# Reading a nanobody interface, one mutant at a time

The starting design is a 121-residue nanobody modelled against a NIPSNAP family protein from an Acidimicrobiia bacterium. All structures and binding outcomes here are computed, not measured.

Target sequence: MTAQLRIYDIEEGKLEEFARLVSDHVIPPRLQYGFEIVGTWTIPANNQYCWIVSYEGPLSWEEAVERYYNSPERRNIAFDPDKYITKADLRQLEPI

Starting nanobody: QVQLVETGGGLVQPGGSLRLSCAASGFTIVEYYTGWARQVPGKGLEWVSYIDPSGDTYYQDSVKGRFTISRDNAKSTVYLQMNSLKPEDTAVYYCATSATRRIFDGSNASWGQGTQVTVSS

Computed backbone of the complex, before any changes:
């Protein structure tokens, strides 16, 4: 199992809207392409969105991510995350 | 740790070609926006080209039709093919990468050390 922590700084005043858009538009294609969502959180004091995505399918993480980003479902999502995200930090997680 | 190493710079005559390489390590290049900016002597930093996670490519107007960006995911490398080079293309070229499209904002990106391109007779 491979897991990745994703921490985003969000445009001021947009955190709740962004969380809803991720839930509606980003999570379904992730699930369709074999990822699991370990959890989603906000950190309101920092205006941040945080989530953990995992993969336990037959591909490597790189192959699974490449397949996902090249997919029509990801390419055609109905909003542009880059209009909301001002900074992003992606970290691979090691199990204890 | 995100690391980027540029190679391929050099001296070339006007009309010539160079290919820059940016070898990446410490992250999955497909998840990142990766591209090139250049520092022209006496001027500020300007973006040149980038490639997004889905493989779509973007160019500033002054280089469209002359420069081509590409990515080899298996080698974790991004390339900039520069054709029909002009003296005004002379600059230090930096590779940069970010998990957001705000690649060329210095606070959002990781940067390489740069490679010099000189276009001169």
């Amino acid at each position: 199992m491979t897991a990745q922590l994703r921490i985003y700084d969000i445009e001021e005043g947009k955190l709740e809207e962004f969380a809803r858009l991720v839930s509606d538009h980003v999570i379904p294609p992730r699930l369709q392409y074999g990822f699991e969502i370990v959890g989603t959180w906000t950190i309101p004091a920092n205006n941040q969105y945080c989530w953990i995505v995992s993969y336990e399918g037959p591909l490597s993480w790189e192959e699974a991510v490449e397949r996902y980003y090249n997919s029509p479902e990801r390419r055609n999502i109905a909003f542009d995350p880059d209009k909301y995200i001002t900074k992003a930090d992606l970290r691979q997680l090691e199990p204890i | 740790q995100v690391q980027l190493v540029e190679t391929g710079g050099g001296l070339v005559q006007p009309g010539g070609s160079l290919r820059l390489s940016c070898a990446a390590s410490g992250f999955t290049i497909v998840e990142y926006y990766t591209g090139w900016a250049r520092q022209v002597p006496g001027k500020g930093l300007e973006w040149v080209s980038y490639i997004d996670p889905s493989g779509d490519t973007y160019y500033q107007d002054s280089v469209k039709g002359r420069f081509t960006i590409s990515r080899d995911n298996a080698k974790s490398t991004v390339y900039l093919q520069m054709n029909s080079l002009k003296p005004e293309d002379t600059a230090v070229y930096y590779c940069a990468t970010s998990a957001t499209r705000r690649i060329f904002d210095g606070s959002n990106a990781s940067w390489g050390q740069g490679t010099q391109v000189t276009v001169s007779s």

Numbering runs sequentially along each chain, not by an antibody scheme. The binder's CDR1 lies along the target helix containing Trp61, Glu62, Val65 and Glu66, and reaches strand residues Gln4 and Arg6. CDR2 meets the target's Tyr69 and Arg75, while CDR3 covers its Asp82 and the strand from Thr86 to Leu90.

Each mutant is compared with the parent sequence, meaning the best design so far. All substitutions are in the binder.

## Mutant 1

Tyr32 in CDR1 rests on target Leu90. Asn108 in CDR3 touches target Lys87 and hydrogen-bonds to the Thr86 backbone. Do p.Tyr32Arg and p.Asn108Gly improve, impair or maintain predicted binding?

Prediction: They likely impair it greatly. The binder shifts pose, with Arg32 forming a salt bridge to target Glu66 and Gly108 only grazing that residue. Either substitution may have loosened the original hold.

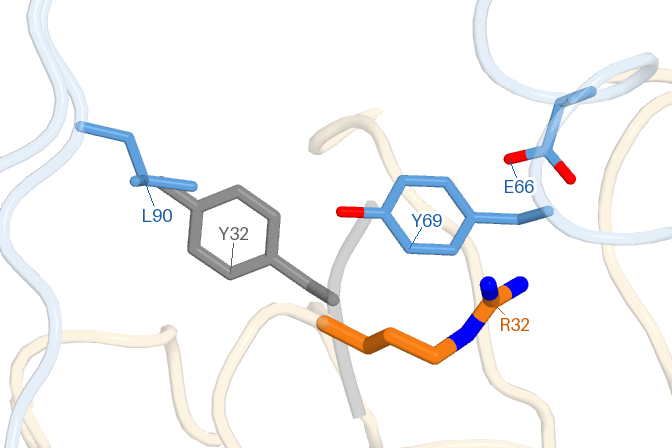
p.Tyr32Arg near target Glu66, Tyr69 and Leu90, with the old side chain gray, the new one orange and target residues blue. Here and below, any dashes link polar atoms that lie close in one sampled model; the discussion ignores those that don't recur across predictions.

## Mutant 2

Asp56 in CDR2 forms a salt bridge with target Arg75, as Arg101 in CDR3 does with target Asp80 and Asp82. If p.Asp56Tyr and p.Arg101Pro were made, would modelled binding suffer?

Prediction: No, it is expected to improve. Tyr56 lies against target Arg75 and hydrogen-bonds to its backbone, while Pro101 nestles against target Pro81, Asp82 and Ile85. Close packing may outweigh exposed salt bridges, which compete with water. Both substitutions enter the parent sequence.

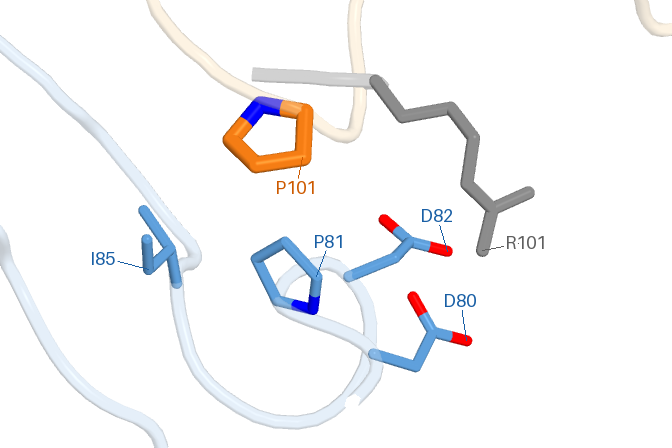
p.Arg101Pro with target Asp80, Pro81, Asp82 and Ile85.

## Mutant 3

Glu31 in CDR1 engages target Gln4, Arg6, Trp61 and Val65. In CDR2, Ser54 hydrogen-bonds to target Arg75 and the Tyr69 backbone, and Gly55 brushes Arg75. Do p.Glu31Asp, p.Ser54Ala and p.Gly55Arg sacrifice predicted binding strength?

Prediction: Yes, a great deal. Asp31 keeps the same partners and Arg55 pairs with target Glu66, but Ala54 merely touches target Tyr69, and binder Tyr56 loses its hydrogen bond. Disruption of CDR2 is a plausible cause, though no substitution is isolated.

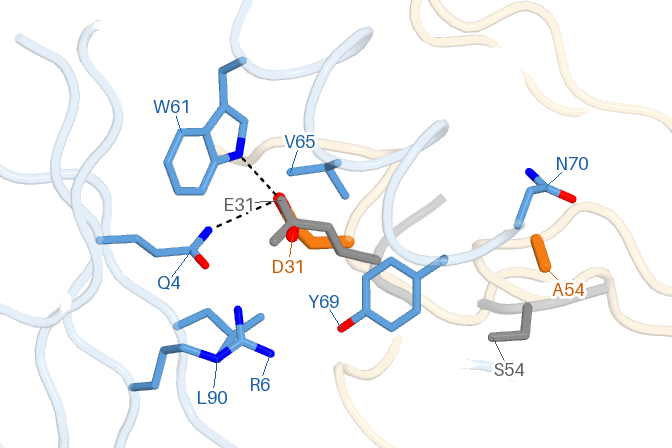
p.Glu31Asp and p.Ser54Ala with target Gln4, Arg6, Trp61, Val65 and Tyr69.

## Mutant 4

Pro101 sits against target Pro81, Asp82 and Ile85. Does p.Pro101Leu reduce the binder's predicted affinity?

Prediction: Yes, sharply. Of those partners, Leu101 keeps only Asp82, and binder Tyr56 and Arg102 lose hydrogen bonds to the target backbone. Proline's rigid ring probably shapes CDR3 in a way that hydrophobicity alone cannot.

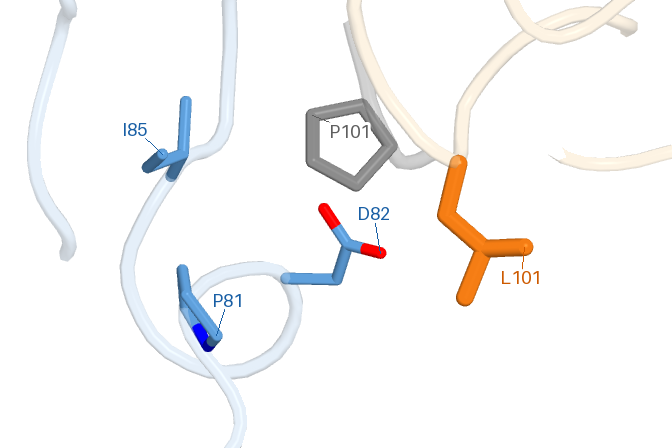
p.Pro101Leu with target Pro81, Asp82 and Ile85.

## Mutant 5

Tyr56 both leans on target Arg75 and bonds to its backbone. What does p.Tyr56Met do to computed affinity?

Prediction: It lowers it greatly. Met56 finds no lasting partner, and binder Pro101 slips off target Pro81 and Ile85. Methionine lacks the flat ring and hydroxyl that seem to suit this site.

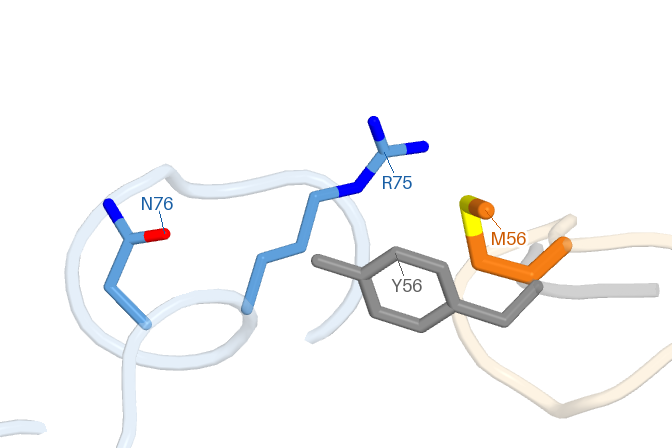
p.Tyr56Met with target Arg75 and Asn76.

## Mutant 6

Tyr32 rests on target Leu90. Would p.Tyr32Ser be a step backward in the model?

Prediction: Yes, predicted binding worsens severely, and the binder cannot be placed reliably. Serine keeps a hydroxyl but loses the ring, whose bulk may support the binder's loops.

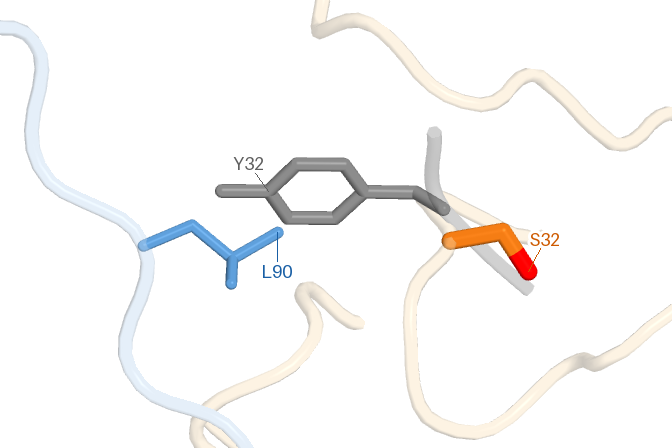
p.Tyr32Ser with target Leu90.

## Mutant 7

Tyr32 touches target Leu90, and Pro101 touches target Pro81, Asp82 and Ile85. Arg102 in CDR3 pairs with target Glu11 and bonds to the Asp82 backbone. Estimate how p.Tyr32Leu, p.Pro101Asn and p.Arg102Tyr affect binding.

Prediction: They likely impair it greatly. No trustworthy pose emerges, so contacts cannot explain the result. An aromatic ring, a loop constraint and a positive charge all change together.

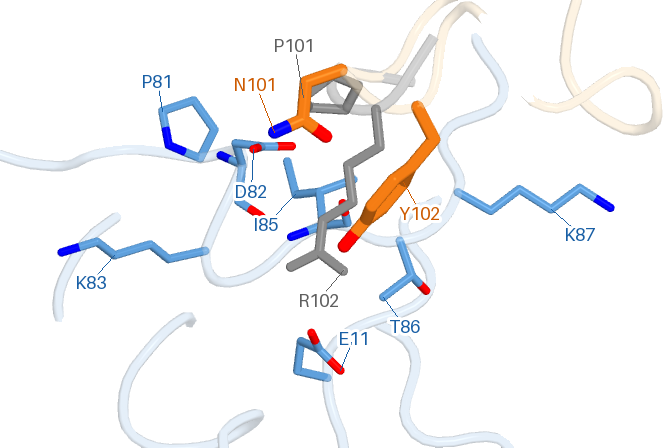
p.Arg102Tyr and p.Pro101Asn, laid onto the parent's pose, with target Glu11, Asp82, Ile85 and Thr86.

## Mutant 8

In the parent sequence, Thr28 of CDR1 touches target Glu62. If p.Thr28Ile were made, would modelled binding suffer?

Prediction: No, it is expected to improve. Ile28 contacts both Trp61 and Glu62 on the target, and binder Tyr33 hydrogen-bonds to target Asp82. Isoleucine keeps threonine's branched shape while adding nonpolar surface, which probably suits the tryptophan. It joins the parent sequence, although binder Asp52 now lies near the like-charged Asp82.

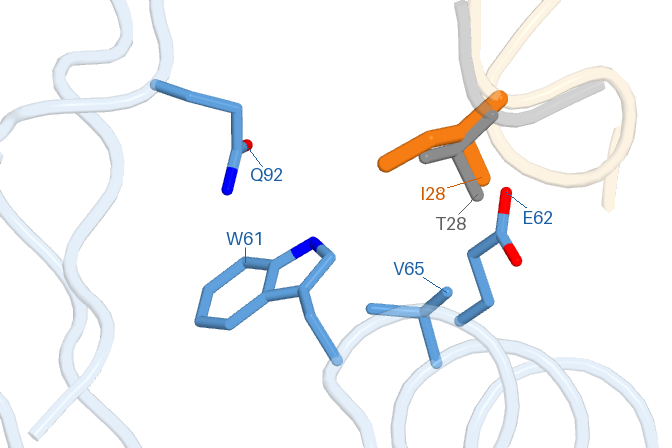
p.Thr28Ile with target Trp61, Glu62, Val65 and Gln92.

## Mutant 9

Ile28 lies on target Trp61 and Glu62, and Pro101 now on target Asp82 and Ile85. Do p.Ile28Leu and p.Pro101Val sacrifice computed binding strength?

Prediction: Yes, heavily. Leu28 loses Trp61, Val101 loses Ile85, and binder Tyr56 gives up its hydrogen bond. Both positions remain nonpolar, suggesting that shape matters at one or both.

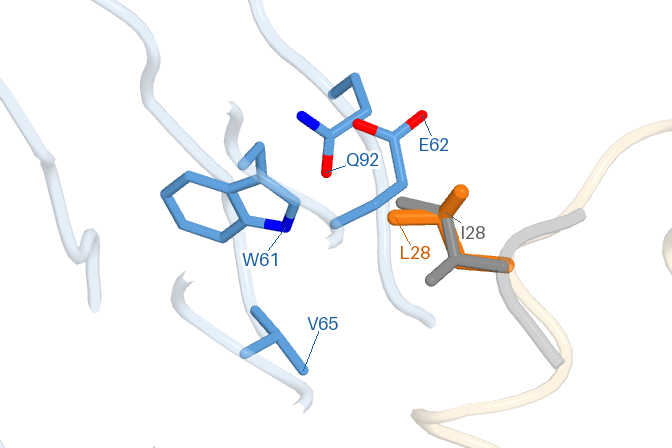
p.Ile28Leu with target Trp61, Glu62, Val65 and Gln92.

## Mutant 10

Tyr32 now only grazes target Leu90, Asp52 in CDR2 sits near target Asp82, and Ser107 in CDR3 has no regular partner. Do p.Tyr32Phe, p.Asp52Asn and p.Ser107Asp reduce predicted affinity?

Prediction: No, they raise it. Asn52 replaces charge repulsion with a hydrogen bond to Asp82, Asp107 forms a salt bridge with target Lys87, and Phe32 still grazes Leu90. Binder Val30 also reaches target Tyr69. Better charge matching probably helps, though individual contributions are unknown. All three enter the parent sequence.

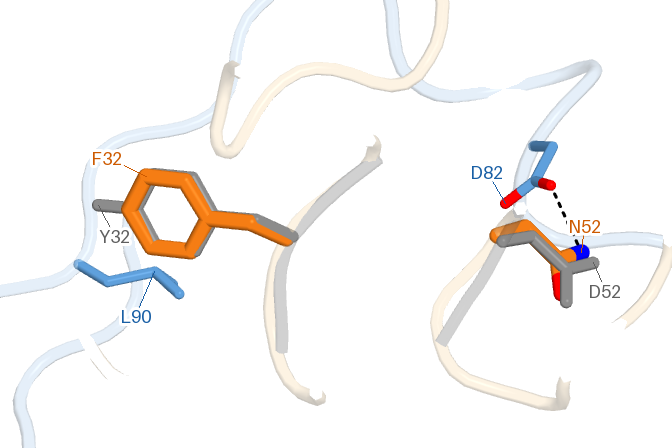
p.Asp52Asn and p.Tyr32Phe with target Asp82 and Leu90.

## Mutant 11

Pro53 in CDR2 rests on target Tyr69, Tyr56 holds target Arg75, and Pro101 meets target Asp82 and Ile85. What do p.Pro53Trp, p.Tyr56Gln and p.Pro101His do to modelled affinity?

Prediction: They lower it greatly. Trp53 additionally reaches target Arg74, and His101 bonds to the Asp82 backbone but leaves Ile85. Gln56 makes no stable contact. The new interactions apparently cannot replace those lost.

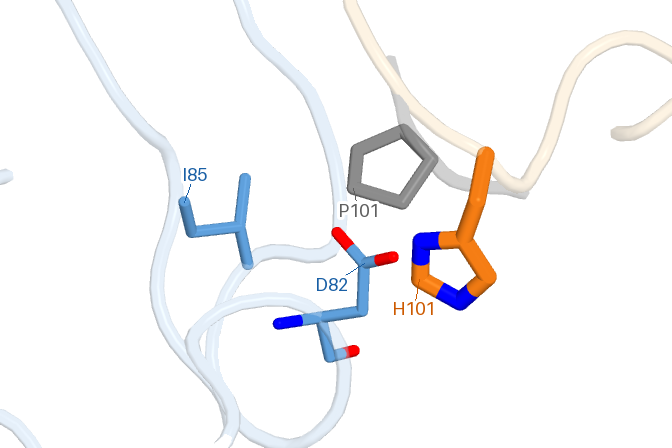
p.Pro101His with target Asp82 and Ile85.

## Mutant 12

Val30 in CDR1 touches target Val65, Glu66 and Tyr69, while Ser54 bonds to target Arg75 and the Tyr69 backbone. Would p.Val30Leu and p.Ser54Tyr be a step backward in the model?

Prediction: Yes, predicted binding worsens greatly. Leu30 keeps the same partners. Tyr54 gains a hydrogen bond to target Arg74 but loses the one to Tyr69, and binder Asn52 releases target Asp82. The added bulk may displace CDR2.

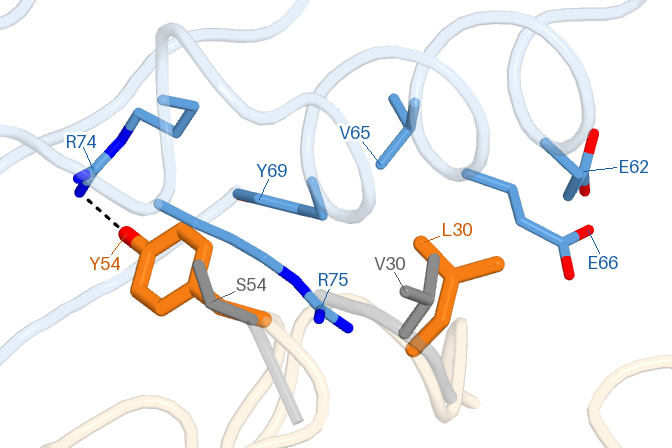
p.Val30Leu and p.Ser54Tyr with target Val65, Glu66, Tyr69, Arg74 and Arg75.

## Mutant 13

Tyr56 holds target Arg75, Pro101 meets target Asp82 and Ile85, and Asp107 pairs with target Lys87. Estimate how p.Tyr56Asn, p.Pro101Lys and p.Asp107Ser affect binding.

Prediction: They likely impair it greatly. Asn56 scarcely reaches Arg75, and Ser107 has no stable partner. Lys101 leaves Ile85 and forms a salt bridge with target Asp80, which seems too little compensation.

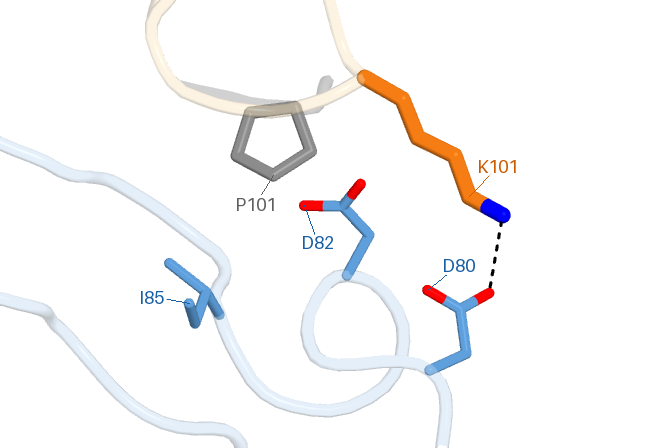
p.Pro101Lys with target Asp80, Asp82 and Ile85.

## Mutant 14

Glu31 hydrogen-bonds to target Gln4 and Trp61, pairs with Arg6 and touches Val65. If p.Glu31Tyr were made, would modelled binding suffer?

Prediction: Yes, severely, and no dependable pose remains. A bulky neutral ring probably cannot replace a carboxylate that accepts hydrogen bonds and balances the arginine's charge.

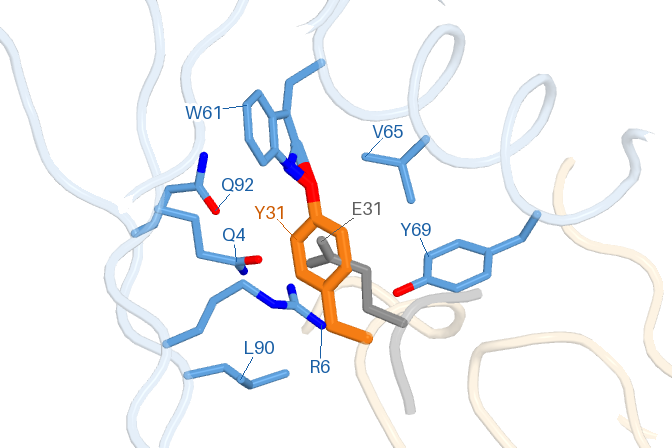
p.Glu31Tyr with target Gln4, Arg6, Trp61, Val65 and Tyr69.

## Mutant 15

Ile28 lies on target Trp61 and Glu62. Tyr33 in CDR1 hydrogen-bonds to target Asp82, which Tyr58 in CDR2 just brushes. Do p.Ile28Phe, p.Tyr33Phe and p.Tyr58Arg sacrifice predicted binding strength?

Prediction: Yes, some strength is lost. Phe28 adds contact with target Gln92, but Arg58 finds no steady partner, and Phe33 touches Asp82 without bonding to it. The missing hydroxyl may contribute.

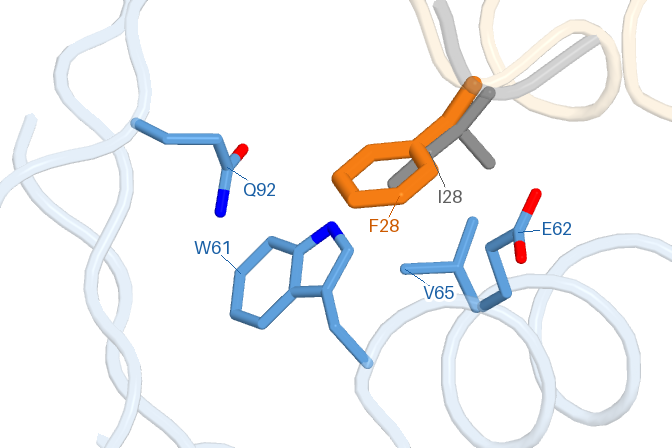
p.Ile28Phe with target Trp61, Glu62, Val65 and Gln92.

## Mutant 16

Gly55 brushes target Arg75, and Tyr56 holds it. Do p.Gly55Tyr and p.Tyr56Glu reduce computed affinity?

Prediction: Yes, they reduce it. Tyr55 touches target Asn70, but Glu56 makes no lasting contact despite having the opposite charge to Arg75. Binder Asn52 also loses its hydrogen bond. Charge alone seems a poor replacement for the ring at position 56.

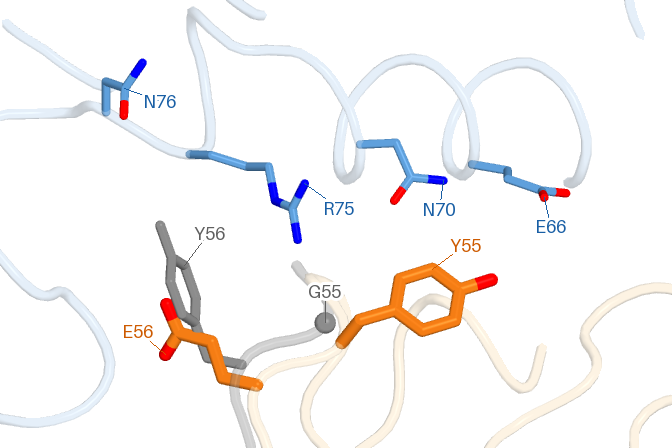
p.Gly55Tyr and p.Tyr56Glu with target Glu66, Asn70, Arg75 and Asn76.

## Mutant 17

Ser54 bonds to the target's Tyr69 backbone and, through its own backbone, to target Arg75. What does p.Ser54Lys do to predicted affinity?

Prediction: It lowers it greatly. Lys54 keeps the Arg75 bond but brings positive charge near target Arg74, and binder Asn52 and Tyr56 lose their hydrogen bonds. Repulsion may contribute, but alanine, tyrosine and lysine all lose the Tyr69 bond, pointing to serine's small hydroxyl-bearing side chain as the common need.

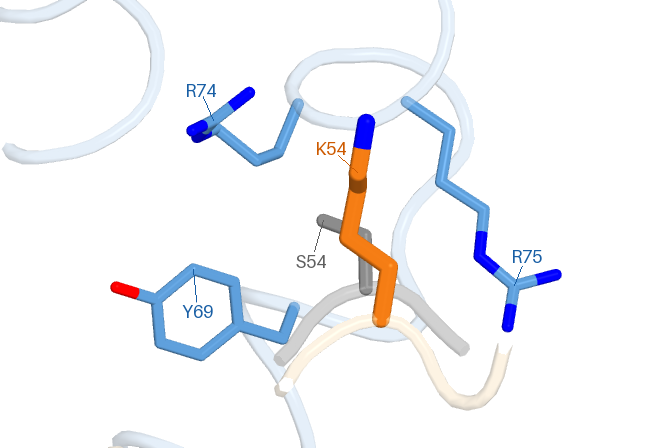
p.Ser54Lys with target Tyr69, Arg74 and Arg75.

## The resulting design

The best design overall is mutant 10, carrying p.Thr28Ile, p.Tyr32Phe, p.Asp52Asn, p.Asp56Tyr, p.Arg101Pro and p.Ser107Asp. It is predicted to bind far better than the start, with a confidently modelled interface.

Final nanobody: QVQLVETGGGLVQPGGSLRLSCAASGFIIVEFYTGWARQVPGKGLEWVSYINPSGYTYYQDSVKGRFTISRDNAKSTVYLQMNSLKPEDTAVYYCATSATPRIFDGDNASWGQGTQVTVSS

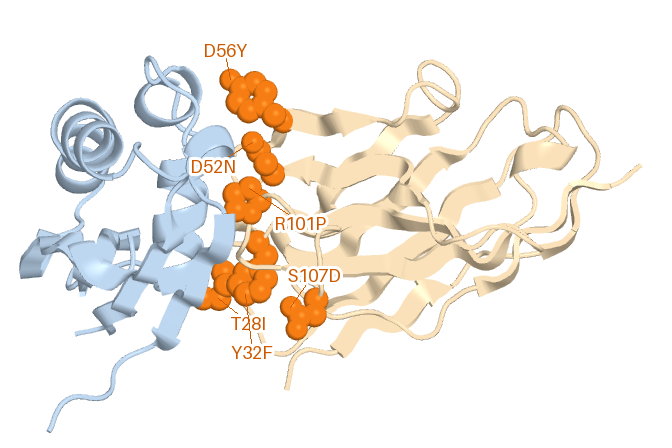
The whole final complex, with the target pale blue, the binder pale orange and side chains that differ from the start as orange spheres.

## What the target wants from a binder

In CDR1, the predictions favor Ile28 against target Trp61 and an acidic residue at position 31 facing target Gln4, Arg6 and Trp61. They also favor an aromatic ring at position 32, although its slight target contact does not explain why.

In CDR2, they favor small, polar Ser54 at the target's Tyr69 backbone and Tyr56 against target Arg75. Around target Asp82, the preferred design offers neutral hydrogen-bond donors, Tyr33 and Asn52.

In CDR3, they favor compact Pro101 against target Asp82 and Ile85. The best design also pairs Arg102 with target Glu11 and Asp107 with target Lys87, though neither position is tested alone.

The predictions argue against like charges near target Asp82 or Arg74, bulk at binder positions 31 and 54, and giving up Tyr56 or Pro101, even for a possible salt bridge.